# An antibody Fv interface with fluoroacetyl-CoA thioesterase

The surface of bacterial fluoroacetyl-CoA thioesterase covered by this antibody Fv consisted mainly of β-strands bearing a mix of charged and hydrophobic side chains, bordered by loops and a helix. All structures and binding effects below were computed predictions, plausible but never measured.

Target sequence: MSVTVGSKGRAACVVNDQNTAAAVGSGLLPVFATPQMIALMENAAVDATQASLEEGQGTVGTRLDVSHDAATPVGMQVWAEAEVTAVDGRKLTFAVTAYDETGPIGKGTHERFIIQNDKFLAKAQGKKKGN

Starting Fv: VH: EVKLLESGGGLVQPGGSQKLSCAASGFTFSRYYMSWVRQAPGKGLEWIGEISKDGSWTNYTPSLKDKFIISRDNAKNTLYLQMSKVRSEDTALYYCARSYASVMDYWGQGTTLTVSS VL: DIVMTQAAFSNPVTLGTSASISCRSSKSVQNNNGDNYLYWYLQKPGQSPQLLIYQASYRASGVPDRFSSSGSGTDFTLRISRVEAEDVGVYYCAQFMNMLYTFGGGTKLEIK

Co-folded model of the target and the binder:
Amino acid sequence: MSVTVGSKGRAACVVNDQNTAAAVGSGLLPVFATPQMIALMENAAVDATQASLEEGQGTVGTRLDVSHDAATPVGMQVWAEAEVTAVDGRKLTFAVTAYDETGPIGKGTHERFIIQNDKFLAKAQGKKKGN
Amino acid sequence: EVKLLESGGGLVQPGGSQKLSCAASGFTFSRYYMSWVRQAPGKGLEWIGEISKDGSWTNYTPSLKDKFIISRDNAKNTLYLQMSKVRSEDTALYYCARSYASVMDYWGQGTTLTVSS
Amino acid sequence: DIVMTQAAFSNPVTLGTSASISCRSSKSVQNNNGDNYLYWYLQKPGQSPQLLIYQASYRASGVPDRFSSSGSGTDFTLRISRVEAEDVGVYYCAQFMNMLYTFGGGTKLEIK
């Protein structure tokens, strides 16, 4: 395992008719949805760390403490940046920020855990009846 | 009006060092990532790398990682490319580009580096 | 690494007709949110590259609507309707997955 403090990642998308608050049900207006900004921040955090993991490993999100401070209309680009701020065994802590073409639109902290993909999925699937 | 002007090219001997500059104007330089791209004579585009808004991190094409150092001076609105131990295959037109949301939306005119054979 | 493949030449086109330029990636350039990190650039003769299309389907500011792009994952097409003399040049596709830009080899558009 070689994730280091200071590792960075990015993710970007365009606000469209599928990722607005109205479209995803998180609000009534056709502006970039808060859950979709959070998904973008998580994708940036994955981008910051995935190449440093062993084959068969991934990360799963466990905590988010973020603000969505400005609205972005359909047609604009948005992106998120993530930086690893702490590594504590399998626990990774990130600073996350989102932007649109005019500036910052949200920020906060995020936590993820390093996991073995197959074992983690199998454990989750084991909750089904008849396991 | 966004403008990017590269300079510092010219003739360099093999094994030498060179530093290219890119002067930026017409936009708030410190709000953008910047990239360097090169184009060898008669060839396609090759991305060299990028630098973050505040210069705190850089990212390079892996095969070029040990040859180039990208830096910036936001007080002077200037991007730099330091090259070491140049070889004939480093002969190219070197562009700087403004990067925005993973897009290189404005490019300079380029400066030519020629490494003598 | 992701390899971007383009044919070196398009079929020469008659002014006012349509042209299509293909780009294929060796791996998907679509992230897990469905966004395609695929870009198109035009380099006119003697000029620096200019952005045409970002995120596979969005036209850059000032690019005429006769330029359009489609595709997802690994296969992408740039279409130019009503080709004009100033459209001559080399068209590059590029991708930016995993913080690494990779350009295709470029496709030269020629007028008959």
């Amino acid at each position: 395992m070689s994730v280091t403090v200071g590792s960075k990642g990015r993710a970007a998308c365009v606000v469209n008719d599928q990722n607005t608050a109205a479209a995803v049900g998180s609000g009534l207006l056709p502006v970039f949805a808060t859950p979709q900004m959070i998904a973008l921040m998580e994708n940036a955090a994955v981008d910051a760390t995935q190449a440093s993991l062993e084959e068969g490993q991934g990360t799963v999100g466990t905590r988010l403490d973020v603000s969505h401070d400005a609205a972005t209309p359909v047609g604009m680009q948005v992106w998120a940046e993530a930086e690893v701020t702490a590594v504590d065994g399998r626990k990774l802590t990130f600073a996350v920020t989102a932007y649109d073409e005019t500036g910052p639109i949200g920020k906060g902290t995020h936590e993820r855990f390093i996991i073995q993909n197959d074992k983690f999925l199998a454990k989750a699937q084991g909750k089904k009846k008849g396991n | 009006e966004v403008k990017l002007l590269e300079s510092g090219g010219g003739l360099v001997q093999p094994g030498g060092s060179q530093k290219l500059s890119c002067a930026a104007s017409g936009f708030t330089f410190s709000r953008y990532y910047m990239s360097w791209v090169r184009q060898a004579p008669g060839k396609g585009l090759e991305w060299i790398g990028e630098i973050s808004k505040d210069g705190s991190w850089t990212n390079y094409t892996p095969s070029l990682k040990d040859k180039f150092i990208i830096s910036r001076d936001n007080a002077k609105n200037t991007l730099y490319l330091q090259m070491s131990k140049v070889r004939s295959e480093d002969t190219a037109l070197y562009y700087c580009a403004r990067s925005y949301a993973s897009v290189m939306d404005y490019w300079g005119q380029g400066t030519t580096l020629t490494v003598s054979s | 690494d992701i390899v971007m493949t383009q044919a070196a030449f398009s079929n020469p086109v008659t002014l006012g007709t349509s042209a299509s330029i293909s780009c294929r990636s060796s791996k998907s350039v679509q992230n897990n949110n469905g966004d395609n990190y695929l870009y198109w650039y035009l380099q006119k003769p003697g000029q620096s590259p200019q952005l045409l299309i970002y995120q596979a389907s969005y036209r850059a500011s000032g690019v005429p609507d006769r330029f359009s792009s489609s595709g997802s994952g690994t296969d992408f097409t740039l279409r130019i309707s009503r080709v004009e003399a100033e459209d001559v040049g080399v068209y590059y596709c590029a991708q930016f997955m995993n913080m690494l830009y990779t350009f295709g080899g470029g496709t030269k558009l020629e007028i008959k």

Antibody residues are marked HC (heavy chain) or LC (light chain) and numbered sequentially along each chain; unmarked residues belong to the target. Each mutant was compared with the parent sequence, the best design at that point.

At the start, HC E50 and HC K53 formed salt bridges with R10 and E81, respectively, and HC Y33 lay against both target residues. HC CDR3 covered W79, while the light chain reached R10, A12 through V14, D47 and Q77.

## HC CDR2 and the charged strand surface

HC S56R was predicted to leave the stability of the complex essentially unchanged. The serine had hydrogen-bonded to K8, whereas the arginine, which shares the lysine's charge, found no lasting partner. HC Y33 also lost its hydrogen bond to E81. Neither bond appeared decisive, and the parent sequence was retained.

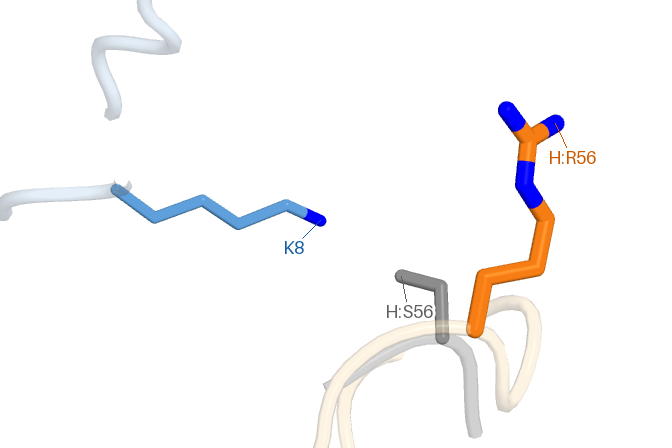
HC S56R beside target K8, with the old side chain in gray, the new one in orange and target residues in blue. Here and below, any dashes link polar atoms that lie close in one sampled model; a bond that most other predictions lack is treated as absent in the text.

The predicted effect of HC Y33F + HC E50R + HC Y100D + LC Y58V on binding was strongly negative. The mutant could not be placed reliably and was dropped. In the parent sequence, the three tyrosines had supplied hydrogen bonds to E81 and the E101 backbone, plus packing on residues including W79 and V14. Arginine near R10 and aspartate near E101 may have introduced charge repulsion, but no mutation was isolated.

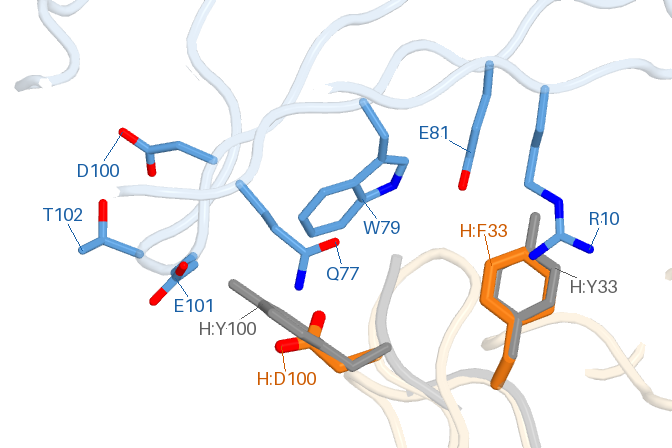
HC Y33F + HC Y100D laid onto the parent pose, with target R10, Q77, W79, E81, D100, E101 and T102.

## The light chain between helix and strand

For LC N32S + LC Q55N, the prediction was poorer binding. LC N32 had only grazed N43, and LC Q55 had rested against V14. Shorter side chains may have reached these residues less well, but the mutant's pose was too uncertain to tell. Neither mutation was kept.

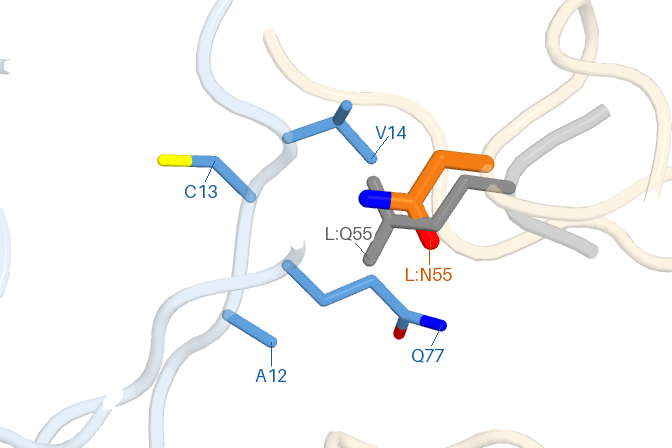
LC Q55N with target A12, C13, V14 and Q77.

LC N33M + LC N98Q raised the predicted affinity. The asparagine at LC 33 had only skimmed A39, L40 and N43, whereas methionine packed against A39 and L40. LC 98 stayed in marginal contact with D47. A flexible nonpolar side chain suits that hydrophobic patch of helix and was the likelier contributor, although the two mutations were not separated. Both entered the parent sequence.

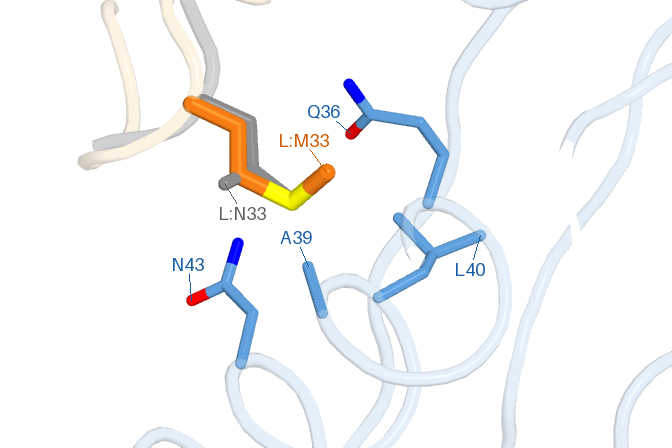
LC N33M with target Q36, A39, L40 and N43.

## HC CDR3 around Q77 and W79

HC V103L left the modelled complex about as stable as before. Both side chains merely brushed Q77, so the extra carbon apparently had little to bury. Elsewhere, HC K53 gained packing against Y99 and HC S56 lost its bond to K8. The mutation was not adopted.

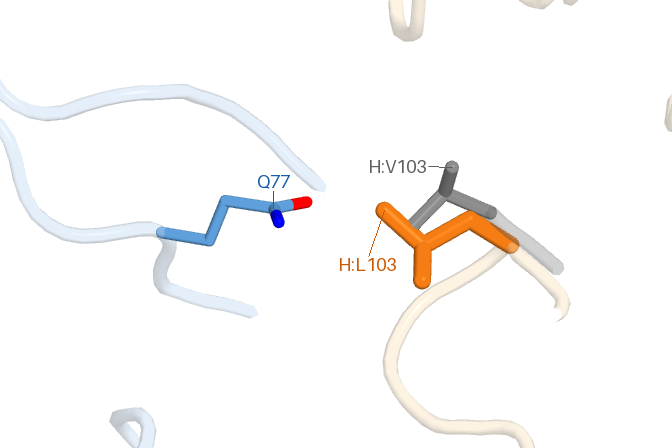
HC V103L beside target Q77.

The computed effect of HC E50L + HC Y100F on binding was sharply negative, and no dependable pose emerged. Leucine could not form the salt bridge to R10, and phenylalanine lacked the hydroxyl of a tyrosine that had hydrogen-bonded to the Q77 and E101 backbones. Leaving R10 without its counter-charge was a plausible cause, though this pair alone could not establish it. The parent sequence stood.

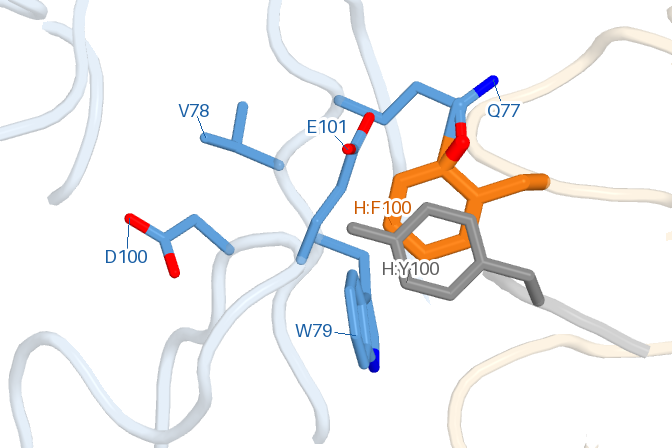
HC Y100F with target Q77, V78, W79, D100 and E101.

The net prediction for HC Y100L was improved binding. Leucine kept the packing against W79 and E101 but gave up the Q77 contact and both backbone hydrogen bonds, while the backbone of neighbouring HC A101 gained a hydrogen bond to R10. The smaller side chain may have let the loop settle more favorably, and it was carried forward. Because the tyrosine hydroxyl proved dispensable, HC E50L became the stronger suspect in the preceding mutant.

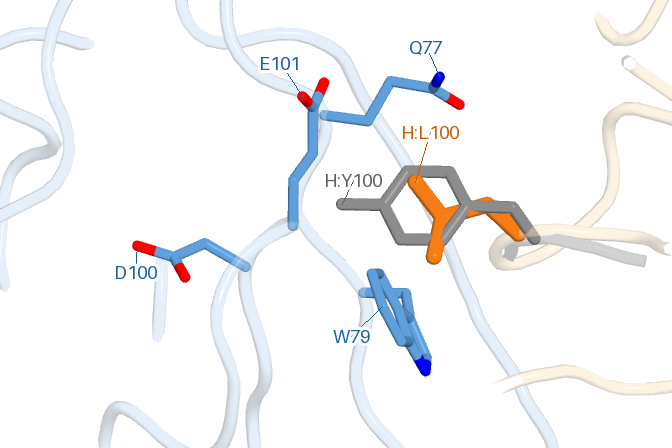
HC Y100L with target Q77, W79, D100 and E101.

## LC CDR1 and the surrounding loops

LC D35Y increased the expected affinity and joined the parent sequence. Tyrosine preserved the aspartate's packing against C13 and added a hydrogen bond to N19, presumably through its longer reach. LC N31 gained a hydrogen bond to N43, and LC Q55 moved its packing from V14 to C13 while bonding to the A12 backbone. The benefit may therefore have been spread over several residues.

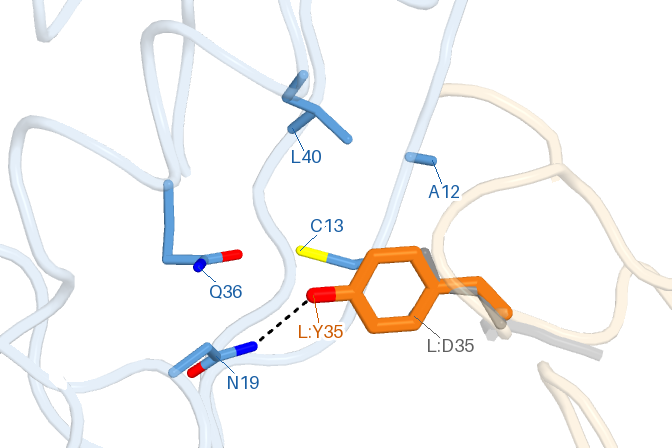
LC D35Y with target A12, C13, N19, Q36 and L40.

HC R31K + HC S99G + HC S102T + HC V103I stabilized the predicted complex, and all four were kept. Their own contacts explained little. HC 31 still grazed target T102, HC 99 had no steady partner, HC 102 brushed R10 as well as A12, and HC 103 remained at the edge of Q77. HC Y33 gained packing against W79, while HC S56 lost its bond to K8 and LC Q55 its packing against C13. A subtle change in loop shape was possible, but could not be assigned to one mutation.

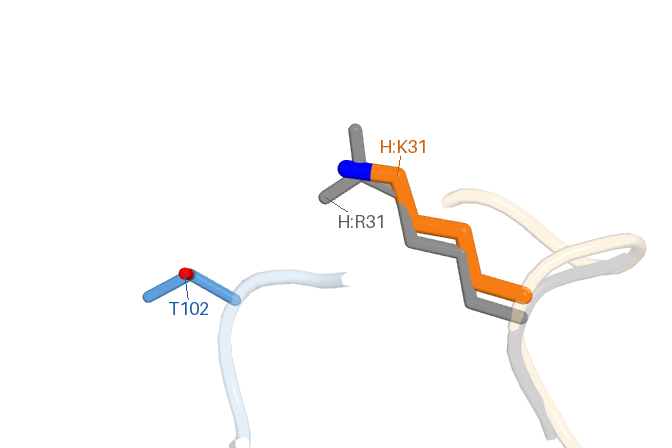
HC R31K beside target T102.

The effect of LC N32Q on predicted binding was neutral. The asparagine had by now formed a hydrogen bond to N43, which the longer glutamine reduced to a glancing contact, and HC Y33 lost its packing against W79. LC N31 also bonded to N43, perhaps cushioning the loss. The asparagine was retained.

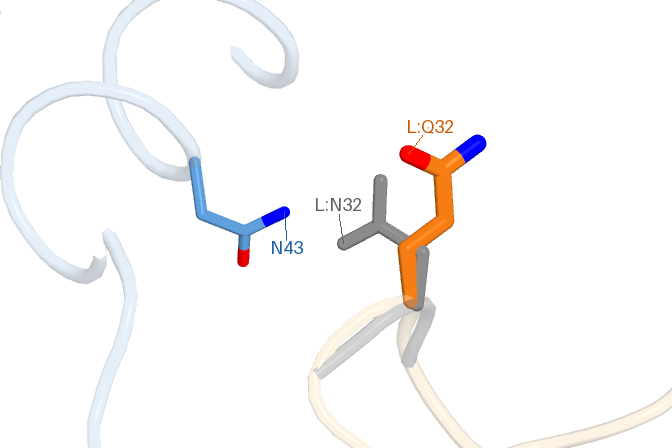
LC N32Q beside target N43.

For HC A101T + HC T102W + LC N31G + LC Y35W, the computed result was much poorer binding, with no trustworthy pose. HC A101 had sat against W79 with its backbone bonded to R10, and HC T102 had lightly touched R10 and A12, so larger residues may have crowded the strands. The LC mutations removed side chains at positions that had hydrogen-bonded to N43 and N19. These possible causes could not be separated, and the mutant was discarded.

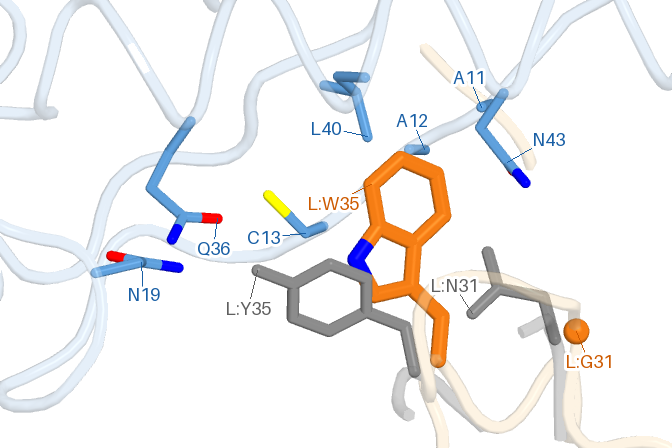
LC Y35W + LC N31G laid onto the parent pose, with target A11, A12, C13, N19, Q36, L40 and N43.

HC I103V + LC N31Y + LC Y54M + LC Y58W kept the modelled affinity about level. LC 31 traded its bond to N43 for packing against V46 and D47 and a hydrogen bond to D47. LC M54 held Q77 but lost V14, while LC W58 covered C13 and V14 without the tyrosine's bond to N16. HC 103 still only brushed Q77.

Elsewhere, HC T102 gained packing against R10 and A12, as did LC Y37 against A11, but LC N32 lost its bond to N43 and LC M33 its contact with L40. Gains and losses apparently cancelled, and the parent sequence was unchanged.

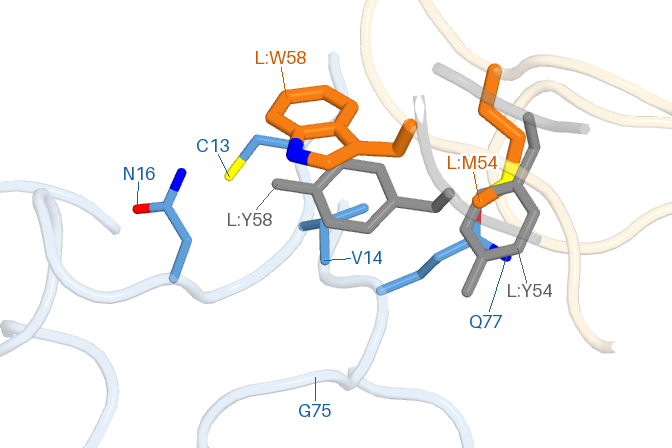
LC Y58W + LC Y54M with target C13, V14, N16, G75 and Q77.

## Contacts at E81, K8 and V14

HC K53P left the computed stability of the complex much the same. Proline made no steady contact, forfeiting the salt bridge to E81 and the packing against Y99. HC Y33 also lost its hydrogen bonds to R10 and W79 and its packing against W79. The salt bridge may have barely repaid the cost of removing water from its charges. Lysine stayed in the parent sequence.

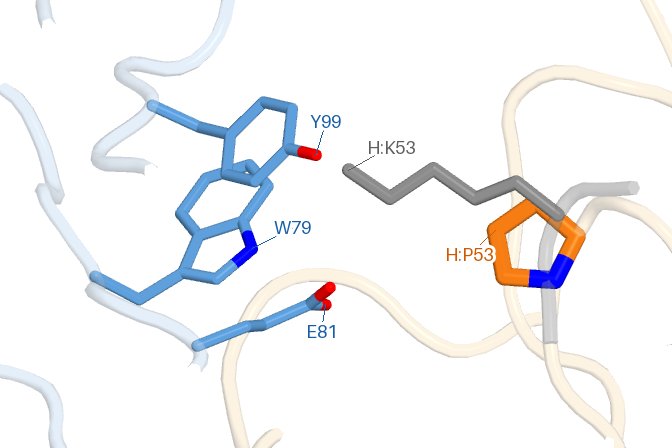
HC K53P with target W79, E81 and Y99.

The predicted effect of HC W57I + LC Y54H on binding was strongly negative, and the pair was rejected. Isoleucine still lay against K8, histidine kept Q77 but lost V14, and HC S56 regained its bond to K8. HC Y33 shed the same contacts as in the HC K53P mutant. Since those losses and the loss of V14 had each been tolerated before, the contacts did not explain the decline. Poorer cover of K8 without the broad indole, or a more polar residue at LC 54, may have contributed.

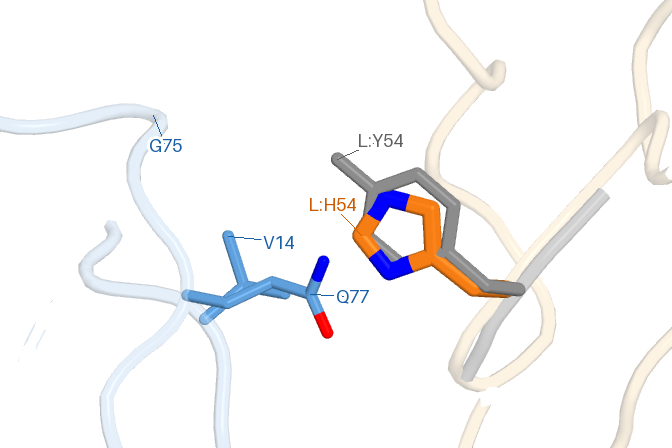
LC Y54H with target V14, G75 and Q77.

## The whole interface

The best design combined HC R31K + HC S99G + HC Y100L + HC S102T + HC V103I with LC N33M + LC D35Y + LC N98Q. It was predicted to bind far better than the starting Fv, and its interface was modelled with confidence.

Final Fv: VH: EVKLLESGGGLVQPGGSQKLSCAASGFTFSKYYMSWVRQAPGKGLEWIGEISKDGSWTNYTPSLKDKFIISRDNAKNTLYLQMSKVRSEDTALYYCARGLATIMDYWGQGTTLTVSS VL: DIVMTQAAFSNPVTLGTSASISCRSSKSVQNNMGYNYLYWYLQKPGQSPQLLIYQASYRASGVPDRFSSSGSGTDFTLRISRVEAEDVGVYYCAQFMQMLYTFGGGTKLEIK

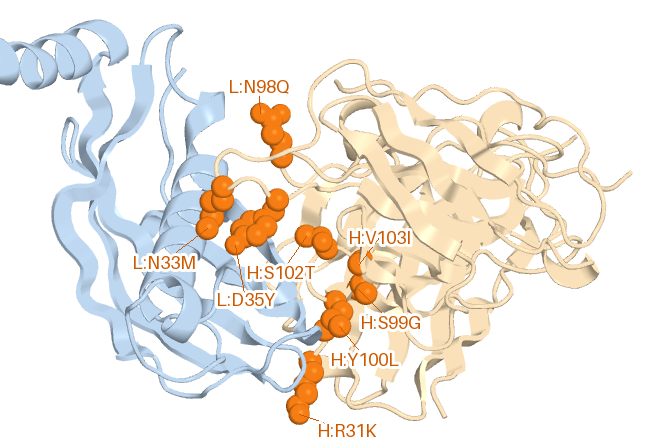
The final complex, with the target in pale blue, the Fv in pale orange and side chains that differ from the start as orange spheres.

The predictions favored a binder built around R10 and W79. An acidic residue at HC 50 paired with R10, tyrosine at HC 33 spanned R10, W79 and E81, and LC F96 and LC M99 added nonpolar cover for R10. Against W79, leucine was preferred to tyrosine at HC 100, next to a small alanine at HC 101. On the light chain, the favored designs placed a flexible hydrophobic residue at LC 33 against A39 and L40, and a tyrosine at LC 35 reaching C13 and N19.

The substitutions tried singly at HC 53, HC 56, HC 103 and LC 32 made little predicted difference, even where polar bonds were lost. The models disfavored mutants that removed the HC 50 acid, put like charges near R10 or E101, shortened LC 32 and LC 55 together, enlarged HC 101 and HC 102 while altering LC CDR1, or replaced HC W57 and LC Y54 with isoleucine and histidine. Each of these warnings came from combined mutations and applied most firmly to the combination.